Student: What is the target, and where does the binder sit on it?

Tutor: It is an acylphosphatase from Saccharospirillaceae, possibly just one domain of the protein. The binder, a nanobody, is modelled against a site that combines a helical face with neighbouring strands. Every structure and binding outcome here is a computer prediction, not a measurement.

Student: Here is the target sequence: MLCMKAWVYGKVQGVGYRMYCRKRARELGVAGYAQNLPDGRVEVLMYGEEDALSAMIDSLHEGPRFSQVLGVDVERVSTGETPPQGFMTG

And the starting nanobody: QVQLQESGGGLVQAGGSLRLSCAASGGNRVIAHMAWFRQAPGKAREFAAGINAFNGRTDYEDSVKGRFTISRDNAKNTMYLQMNSLKPEDTAVYYCAAGNRYYGSVRLPESEYKYWGKGTQVTVSS

Folding the sequences together gives this model.
């Protein structure tokens, strides 16, 4: 199990992006969250198996129909003592 | 910071093979794209082969297609370039390059590869 945080750039707010992330995360068994940032990016925390996280990141770049993703930055992060349960939108 | 270290270069006769390695270390950033570039004497540096770290897709410059194979080992955080059927025209310094921003493609503009190795010399004699 790995924990990663991603920042998604582009036309990604107000287009159903966070709900898309939740749907894909649940399909892949990825826990975490997707949250709009004030600067227009979406921040995504992902906890899961390595192959699931790779698939999730590829899905972050695809996005839903009306999004336009210009790029995704990803870092490894620590989850603390308790990994997240489920996938939330903020 | 992400650091890249190439190895495996050297002198080889035409028709021979070499395997280049690029070990990535350091930093918290997840490498999204990796590639080999090469620079022959008196020429601009050019893309040779690339790999998308998240979906495993690869791309090759036409002049090396079918002869070169790029791969990576996620457990060792290492990328490889298997070079077969080498020709004198393949003589160059080979650079490992990496980009941290994911674009979904395989080959990126050179400016998007933020991390570079020092390069390793490959010399192919006739």
């Amino acid at each position: 199990m790995l924990c990663m945080k991603a920042w998604v750039y582009g036309k990604v707010q107000g287009v159903g992006y966070r709900m898309y992330c939740r749907k894909r995360a649940r399909e892949l068994g990825v826990a975490g969250y997707a949250q709009n940032l004030p600067d227009g990016r979406v921040e995504v925390l992902m906890y899961g198996e390595e192959d699931a996280l790779s698939a999730m990141i590829d899905s972050l770049h695809e996005g839903p129909r009306f999004s336009q993703v210009l790029g995704v930055d990803v870092e490894r992060v620590s989850t603390g003592e308790t990994p997240p349960q489920g996938f939330m939108t903020g | 910071q992400v650091q890249l270290q190439e190895s495996g270069g050297g002198l080889v006769q035409a028709g021979g093979s070499l395997r280049l390695s690029c070990a990535a270390s350091g930093g918290n950033r997840v490498i999204a794209h990796m590639a080999w570039f090469r620079q022959a004497p008196g020429k601009a540096r050019e893309f040779a082969a690339g790999i998308n770290a998240f979906n495993g897709r690869t791309d090759y410059e036409d002049s090396v297609k079918g002869r070169f194979t790029i791969s990576r080992d996620n457990a060792k955080n290492t990328m490889y370039l298997q070079m077969n059927s080498l020709k004198p025209e393949d003589t160059a310094v080979y650079y490992c390059a990496a980009g941290n921003r994911y674009y979904g493609s395989v080959r990126l503009p050179e400016s998007e590869y933020k991390y570079w190795g020092k390069g390793t010399q490959v010399t192919v004699s006739s």

Numbering runs straight along each chain, with no antibody scheme, and all changes are in the binder. How do the loops meet the target?

Tutor: CDR1 lies along the target's strand at V74 to R76, with binder V30 also packing against target M4. In CDR2, binder F54 rests on the target's helical S54 and I57. CDR3 spans helix and strands through binder R101, Y102 and Y103.

Student: The first round is N55R/S105I. In CDR2, N55 grazes target D58, while S105 in CDR3 has no steady contact. Would this be a step backward?

Tutor: Yes, predicted binding worsens sharply. The model cannot place the variant reliably, and either change could be responsible.

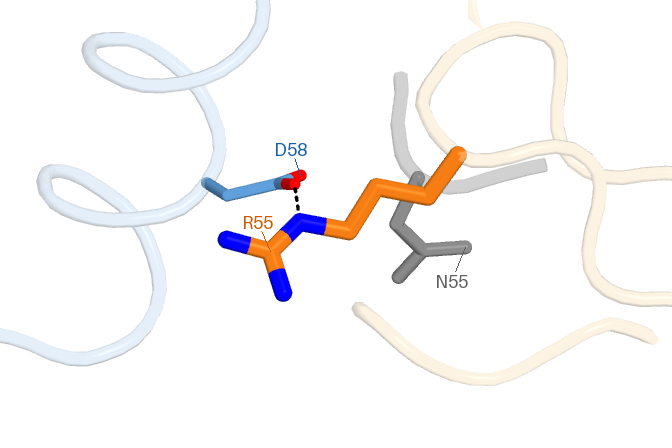
N55R beside target D58, with the old side chain gray, the new one orange and target residues blue. The close-ups each come from a single predicted structure, whose polar contacts are dashed; the discussion ignores those that don't recur across predictions.

Student: G104, in CDR3, only brushes target H61. Is the G104R variant a stronger binder?

Tutor: No, it is predicted to be far weaker, with no dependable pose. Glycine may allow a backbone turn, or a close approach to the helix, that bulky arginine prevents.

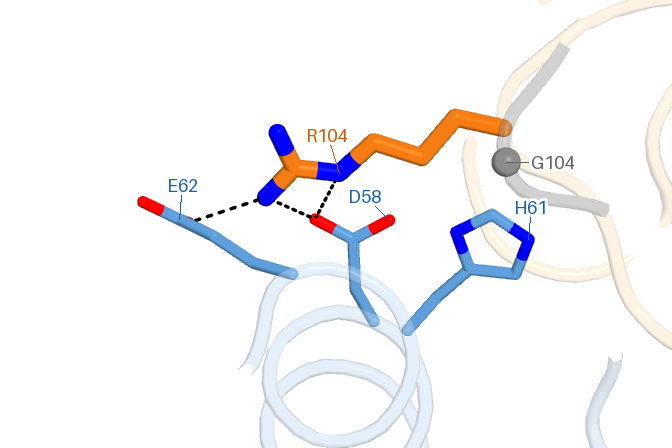
G104R with target D58, H61 and E62.

Student: In CDR1, N28 hydrogen-bonds to target R76, backbone to backbone, and R29 forms a salt bridge with target E75. Claim: N28L/R29D and the running best bind about equally. True or false?

Tutor: False; the variant is expected to bind far worse, and its placement is uncertain. Aspartate could repel target E75, but the effect of leucine cannot be separated from that.

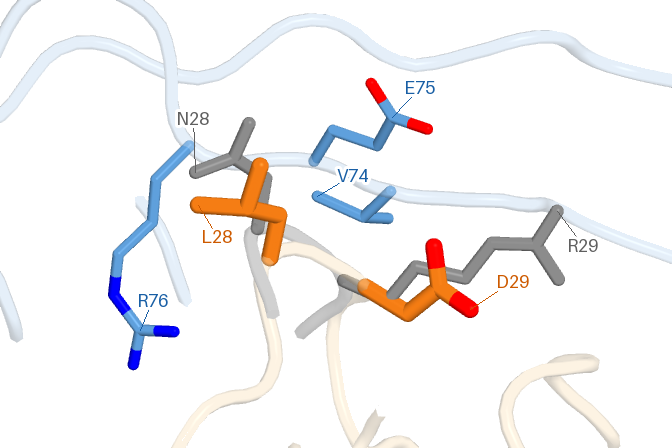
N28L/R29D laid onto the earlier design's pose, near target V74, E75 and R76.

Student: N28S alters only the residue whose backbone pairs with target R76. Good idea or bad idea for binding?

Tutor: Bad idea; predicted binding drops steeply and no clear pose emerges. Serine has the same backbone groups, so the asparagine side chain may matter by shaping the loop.

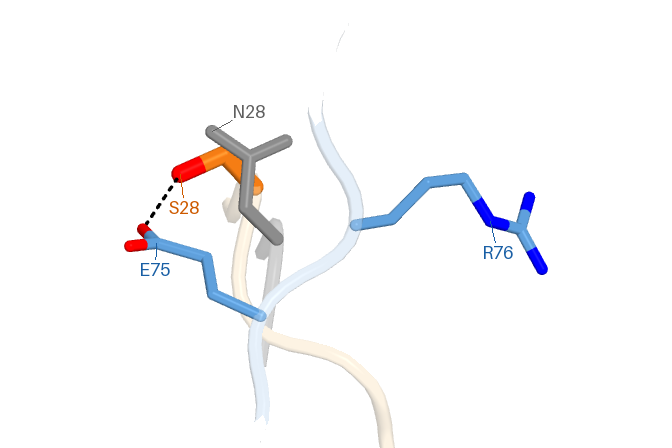
N28S with target E75 and R76.

Student: N28D/K114D changes that position again, along with a CDR3 lysine that has no steady target contact. Would it set the binder back?

Tutor: Yes, a long way in the prediction, leaving no trustworthy pose. Aspartate resembles asparagine in shape but is charged and lacks its side-chain hydrogen-bond donor. Reversing the charge at 114 could also be to blame.

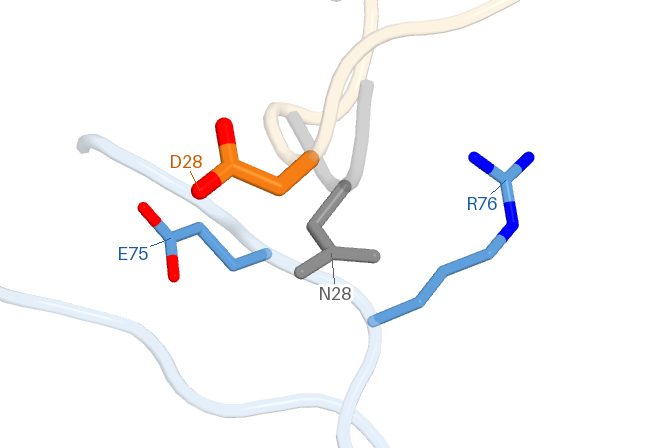
N28D laid onto the earlier design's pose, near target E75 and R76.

Student: What about N28P, at the same backbone link to target R76? Is that a stronger binder?

Tutor: No, it is computed to be much weaker, and the model settles on no pose. Proline restricts the backbone and has no amide hydrogen. Like the other replacements, it may distort a loop shape that asparagine supports.

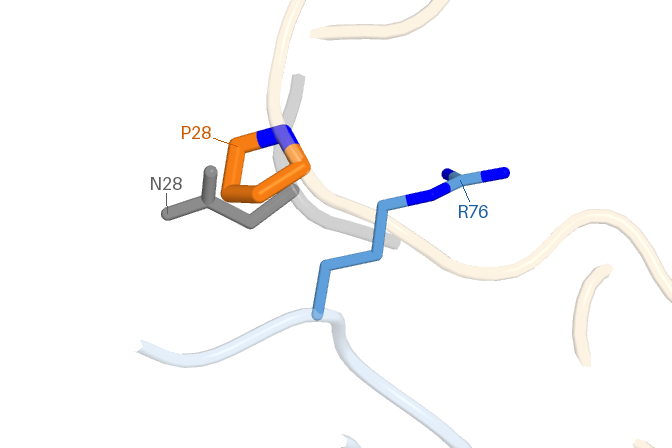
N28P with target R76.

Student: R101 in CDR3 packs against target Y9, G71 and D73, hydrogen-bonding to Y9 and forming a salt bridge with D73. Claim: R101N binds about as well as the running best. True or false?

Tutor: False; predicted binding is far worse, with no reliable placement. Short, neutral asparagine probably cannot replace either arginine's reach across the strands or its charge.

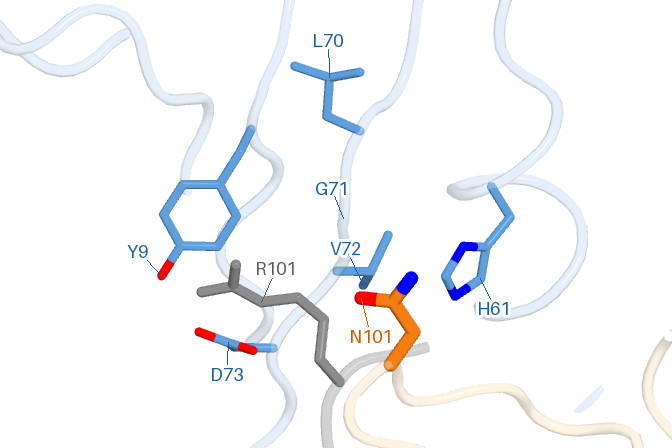
R101N with target Y9, H61, L70, G71, V72 and D73.

Student: V106, in CDR3, makes no steady target contact. Is V106T a good or bad idea?

Tutor: Good idea; predicted affinity rises, and this becomes the running best. Threonine, similar in shape but more polar, also stays off the target. Meanwhile binder R29 loses its salt bridge to target E75, binder R101 its hydrogen bond to target Y9, and binder Y103 its packing against target L70. The contacts don't explain the gain.

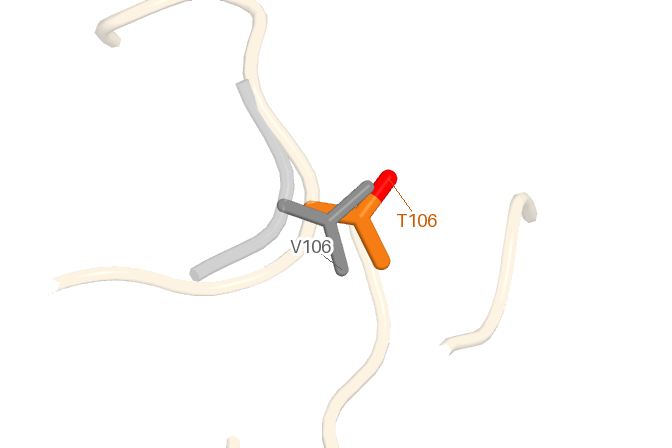
V106T, with no target residue close enough to draw.

Student: With T106 in place, R29 only skims target V74, E75 and R76. Would R29V be a step backward?

Tutor: Yes, a large one in the model. Valine keeps just a faint touch on target V74. So little contact is lost that the size of the drop is unexplained.

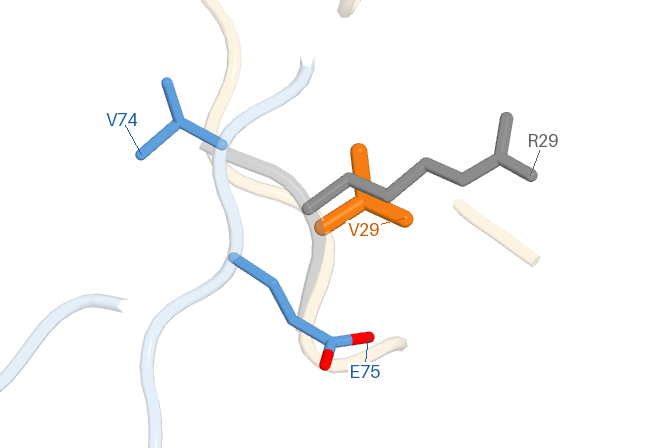
R29V with target V74 and E75.

Student: Now N55R by itself, replacing the asparagine that grazes target D58. Is it a stronger binder?

Tutor: No, it is predicted to be weaker, even though arginine packs against target D58 and forms a salt bridge with it. The charges match, but that may not repay the cost of ordering a long side chain and stripping away its water in this design.

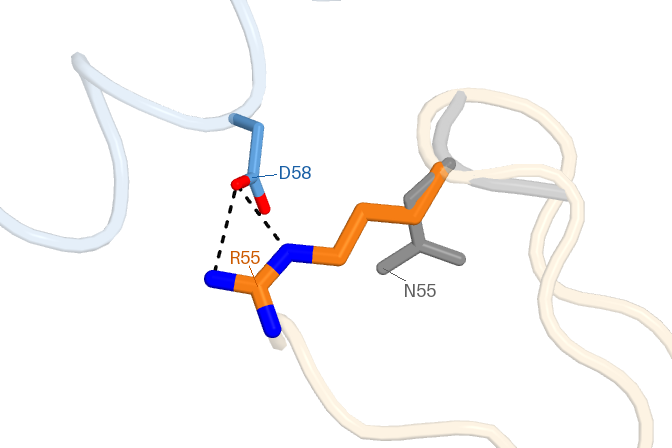
N55R with target D58.

Student: R29V/N55R combines the changes at those light contacts with the target's strand and helix. Claim: it binds about like the running best. True or false?

Tutor: False; it is expected to bind far worse, with no convincing pose. Each change hurts this design separately, and neither appears to rescue the other.

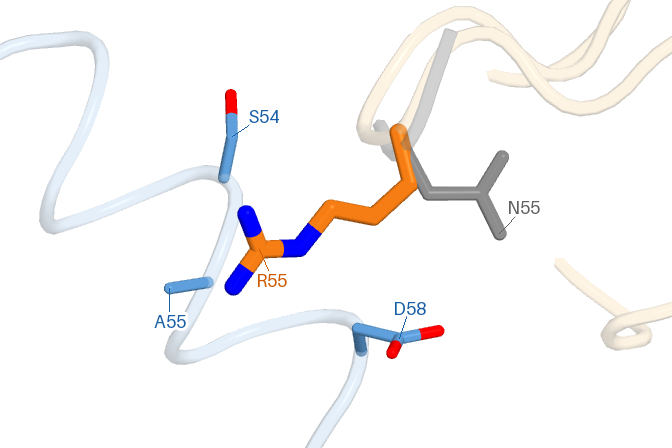
N55R with target S54, A55 and D58.

Student: N55R/P109S again replaces the asparagine near target D58, plus a CDR3 proline with no steady contact. Good idea or bad?

Tutor: Good idea; computed affinity rises, and both changes enter the running best. R55 again packs against target D58 and forms the salt bridge, while S109 stays off the target. Since N55R alone hurts the same parent, P109S makes the difference, perhaps by letting CDR3 relax. Whether it would help without R55 is unknown.

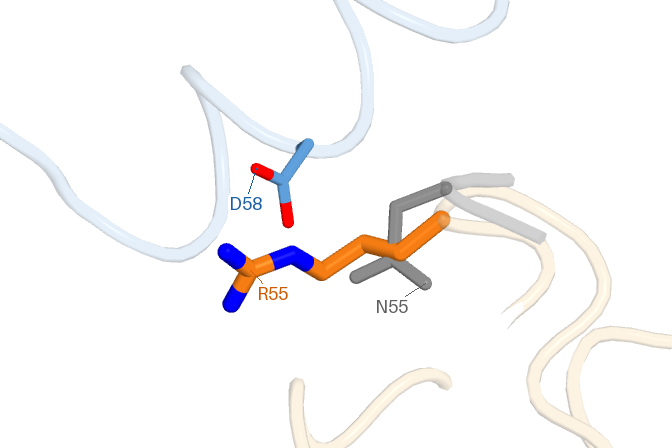
N55R with target D58.

Student: Y102 in CDR3 packs against target I57, D58, H61 and V72. It also hydrogen-bonds to D58 and pairs backbones with V72. Would Y102N be a step backward?

Tutor: Yes, predicted binding falls a long way, and the pose becomes uncertain. Asparagine can make hydrogen bonds but is probably too small to fill the space between helix and strand.

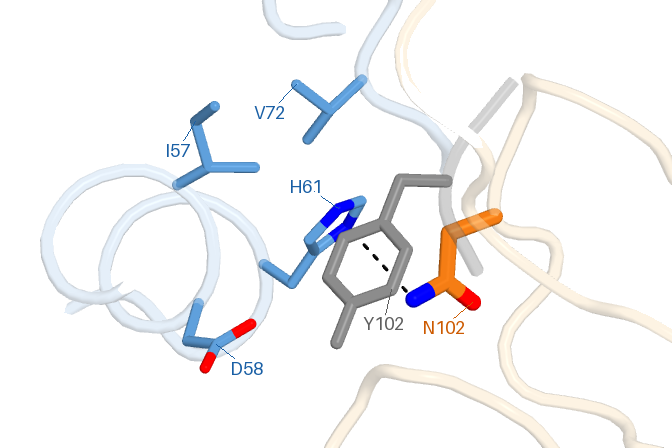
Y102N with target I57, D58, H61 and V72.

Student: Is Y102T, replacing that same tyrosine between helix and strand, a stronger binder?

Tutor: No, it is modelled as far weaker, again without a credible pose. Threonine has a hydroxyl too, but close to the backbone. Both results suggest the site needs the ring's bulk and reach.

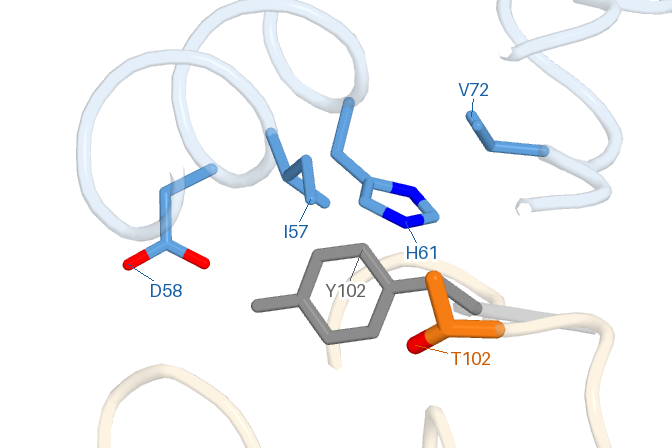
Y102T with target I57, D58, H61 and V72.

Student: Neither S105 nor E112, both in CDR3, touches the target steadily. Claim: S105I/E112Q and the running best bind about equally. True or false?

Tutor: False; the variant is predicted to bind better, and both changes are kept. Neither new residue gains a steady contact. Isoleucine might firm up the loop, or losing a negative charge might suit this acidic site, but neither is isolated. S105I also appears in the first round's losing pair, so its company may matter.

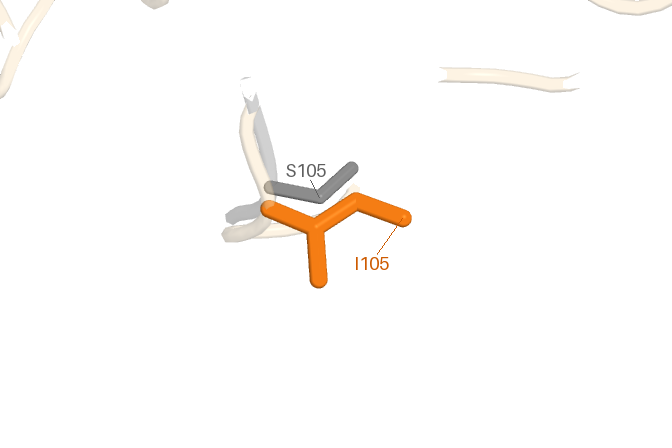
S105I, with no target residue close enough to draw.

Student: In this running best, R29 makes a hydrogen bond to target R76 that involves the backbone. Is R29V a good or bad idea here?

Tutor: Neither, really; predicted binding holds steady, and R29 stays. Valine only brushes target V74, E75 and R76. The same change is very costly earlier, so the intervening changes may have made the binder less dependent on this position.

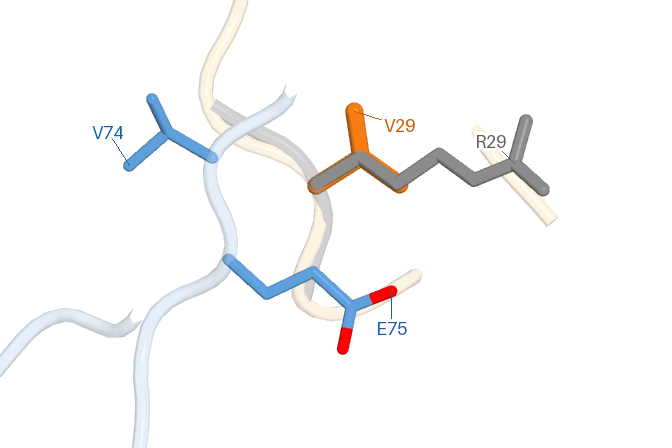
R29V with target V74 and E75.

Student: R101 still packs against target Y9, G71 and D73, with its salt bridge to D73, and G104 grazes target H61. Would R101N/G104D be a step backward?

Tutor: Yes, predicted binding is far worse, and the model cannot place it with confidence. Losing arginine could be enough, as it is earlier. Aspartate might also strain the glycine position, but this pair cannot show that.

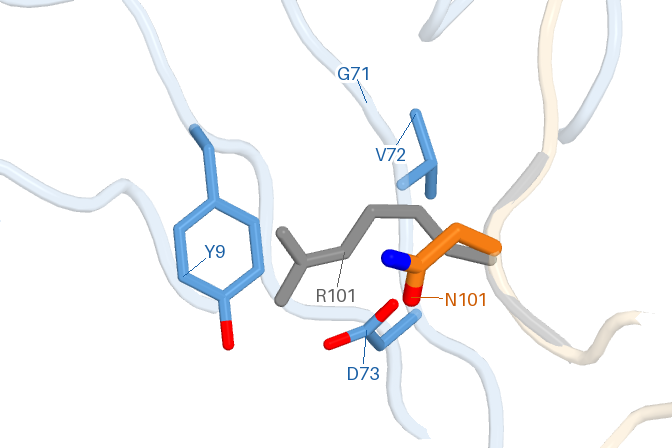
R101N laid onto the earlier design's pose, near target Y9, G71, V72 and D73.

Student: The binder's R57, in CDR2, has no steady target contact. Is the R57S variant a stronger binder?

Tutor: Yes, it is predicted to be stronger, and the change is kept. Serine makes no steady contact either, so the interface offers no explanation. Removing a long, positive side chain near binder R55 may help the loop settle.

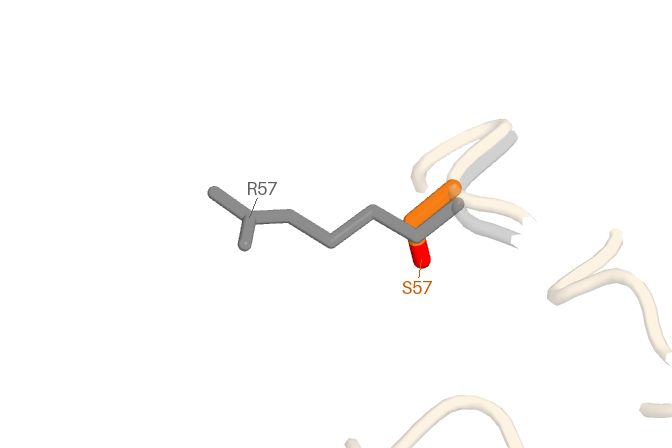
R57S, with no target residue close enough to draw.

Student: Which design is best overall?

Tutor: That one, carrying N55R/R57S/S105I/V106T/P109S/E112Q. It is predicted to bind far better than the start, with a confidently modelled interface. Its sequence is: QVQLQESGGGLVQAGGSLRLSCAASGGNRVIAHMAWFRQAPGKAREFAAGINAFRGSTDYEDSVKGRFTISRDNAKNTMYLQMNSLKPEDTAVYYCAAGNRYYGITRLSESQYKYWGKGTQVTVSS

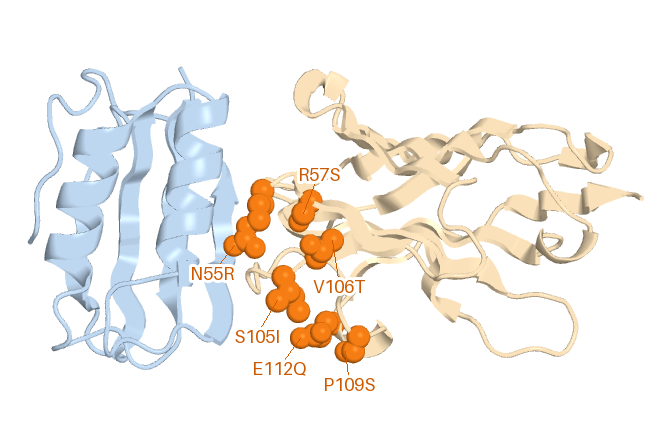
The final complex, with the target pale blue, the binder pale orange and side chains that differ from the start as orange spheres.

Student: So what does this target want from a binder?

Tutor: The predictions favor a large aromatic side chain at binder 102, where tyrosine lies between target I57, H61 and V72 and hydrogen-bonds to D58. They favor a long, positive one at 101, where arginine crosses target Y9 and G71 to pair with D73. In CDR1 they favor asparagine at 28, whose backbone meets target R76.

Binder V30 and F54 supply hydrophobic packing on strand and helix, and Y103 makes a backbone hydrogen bond to target H61, though no round tests replacements for them. Arginine at binder 55 complements target D58, but comes out ahead only alongside P109S. Arginine at binder 29 is the safer choice, although valine is tolerated in a later design.

The predictions argue against small polar residues at binder 101 or 102, replacing N28, or putting a bulky residue in place of G104. They favor keeping those positions and varying nearby loop residues that stay off the target, since every gain here includes such a change. An extra salt bridge alone does not guarantee better predicted binding.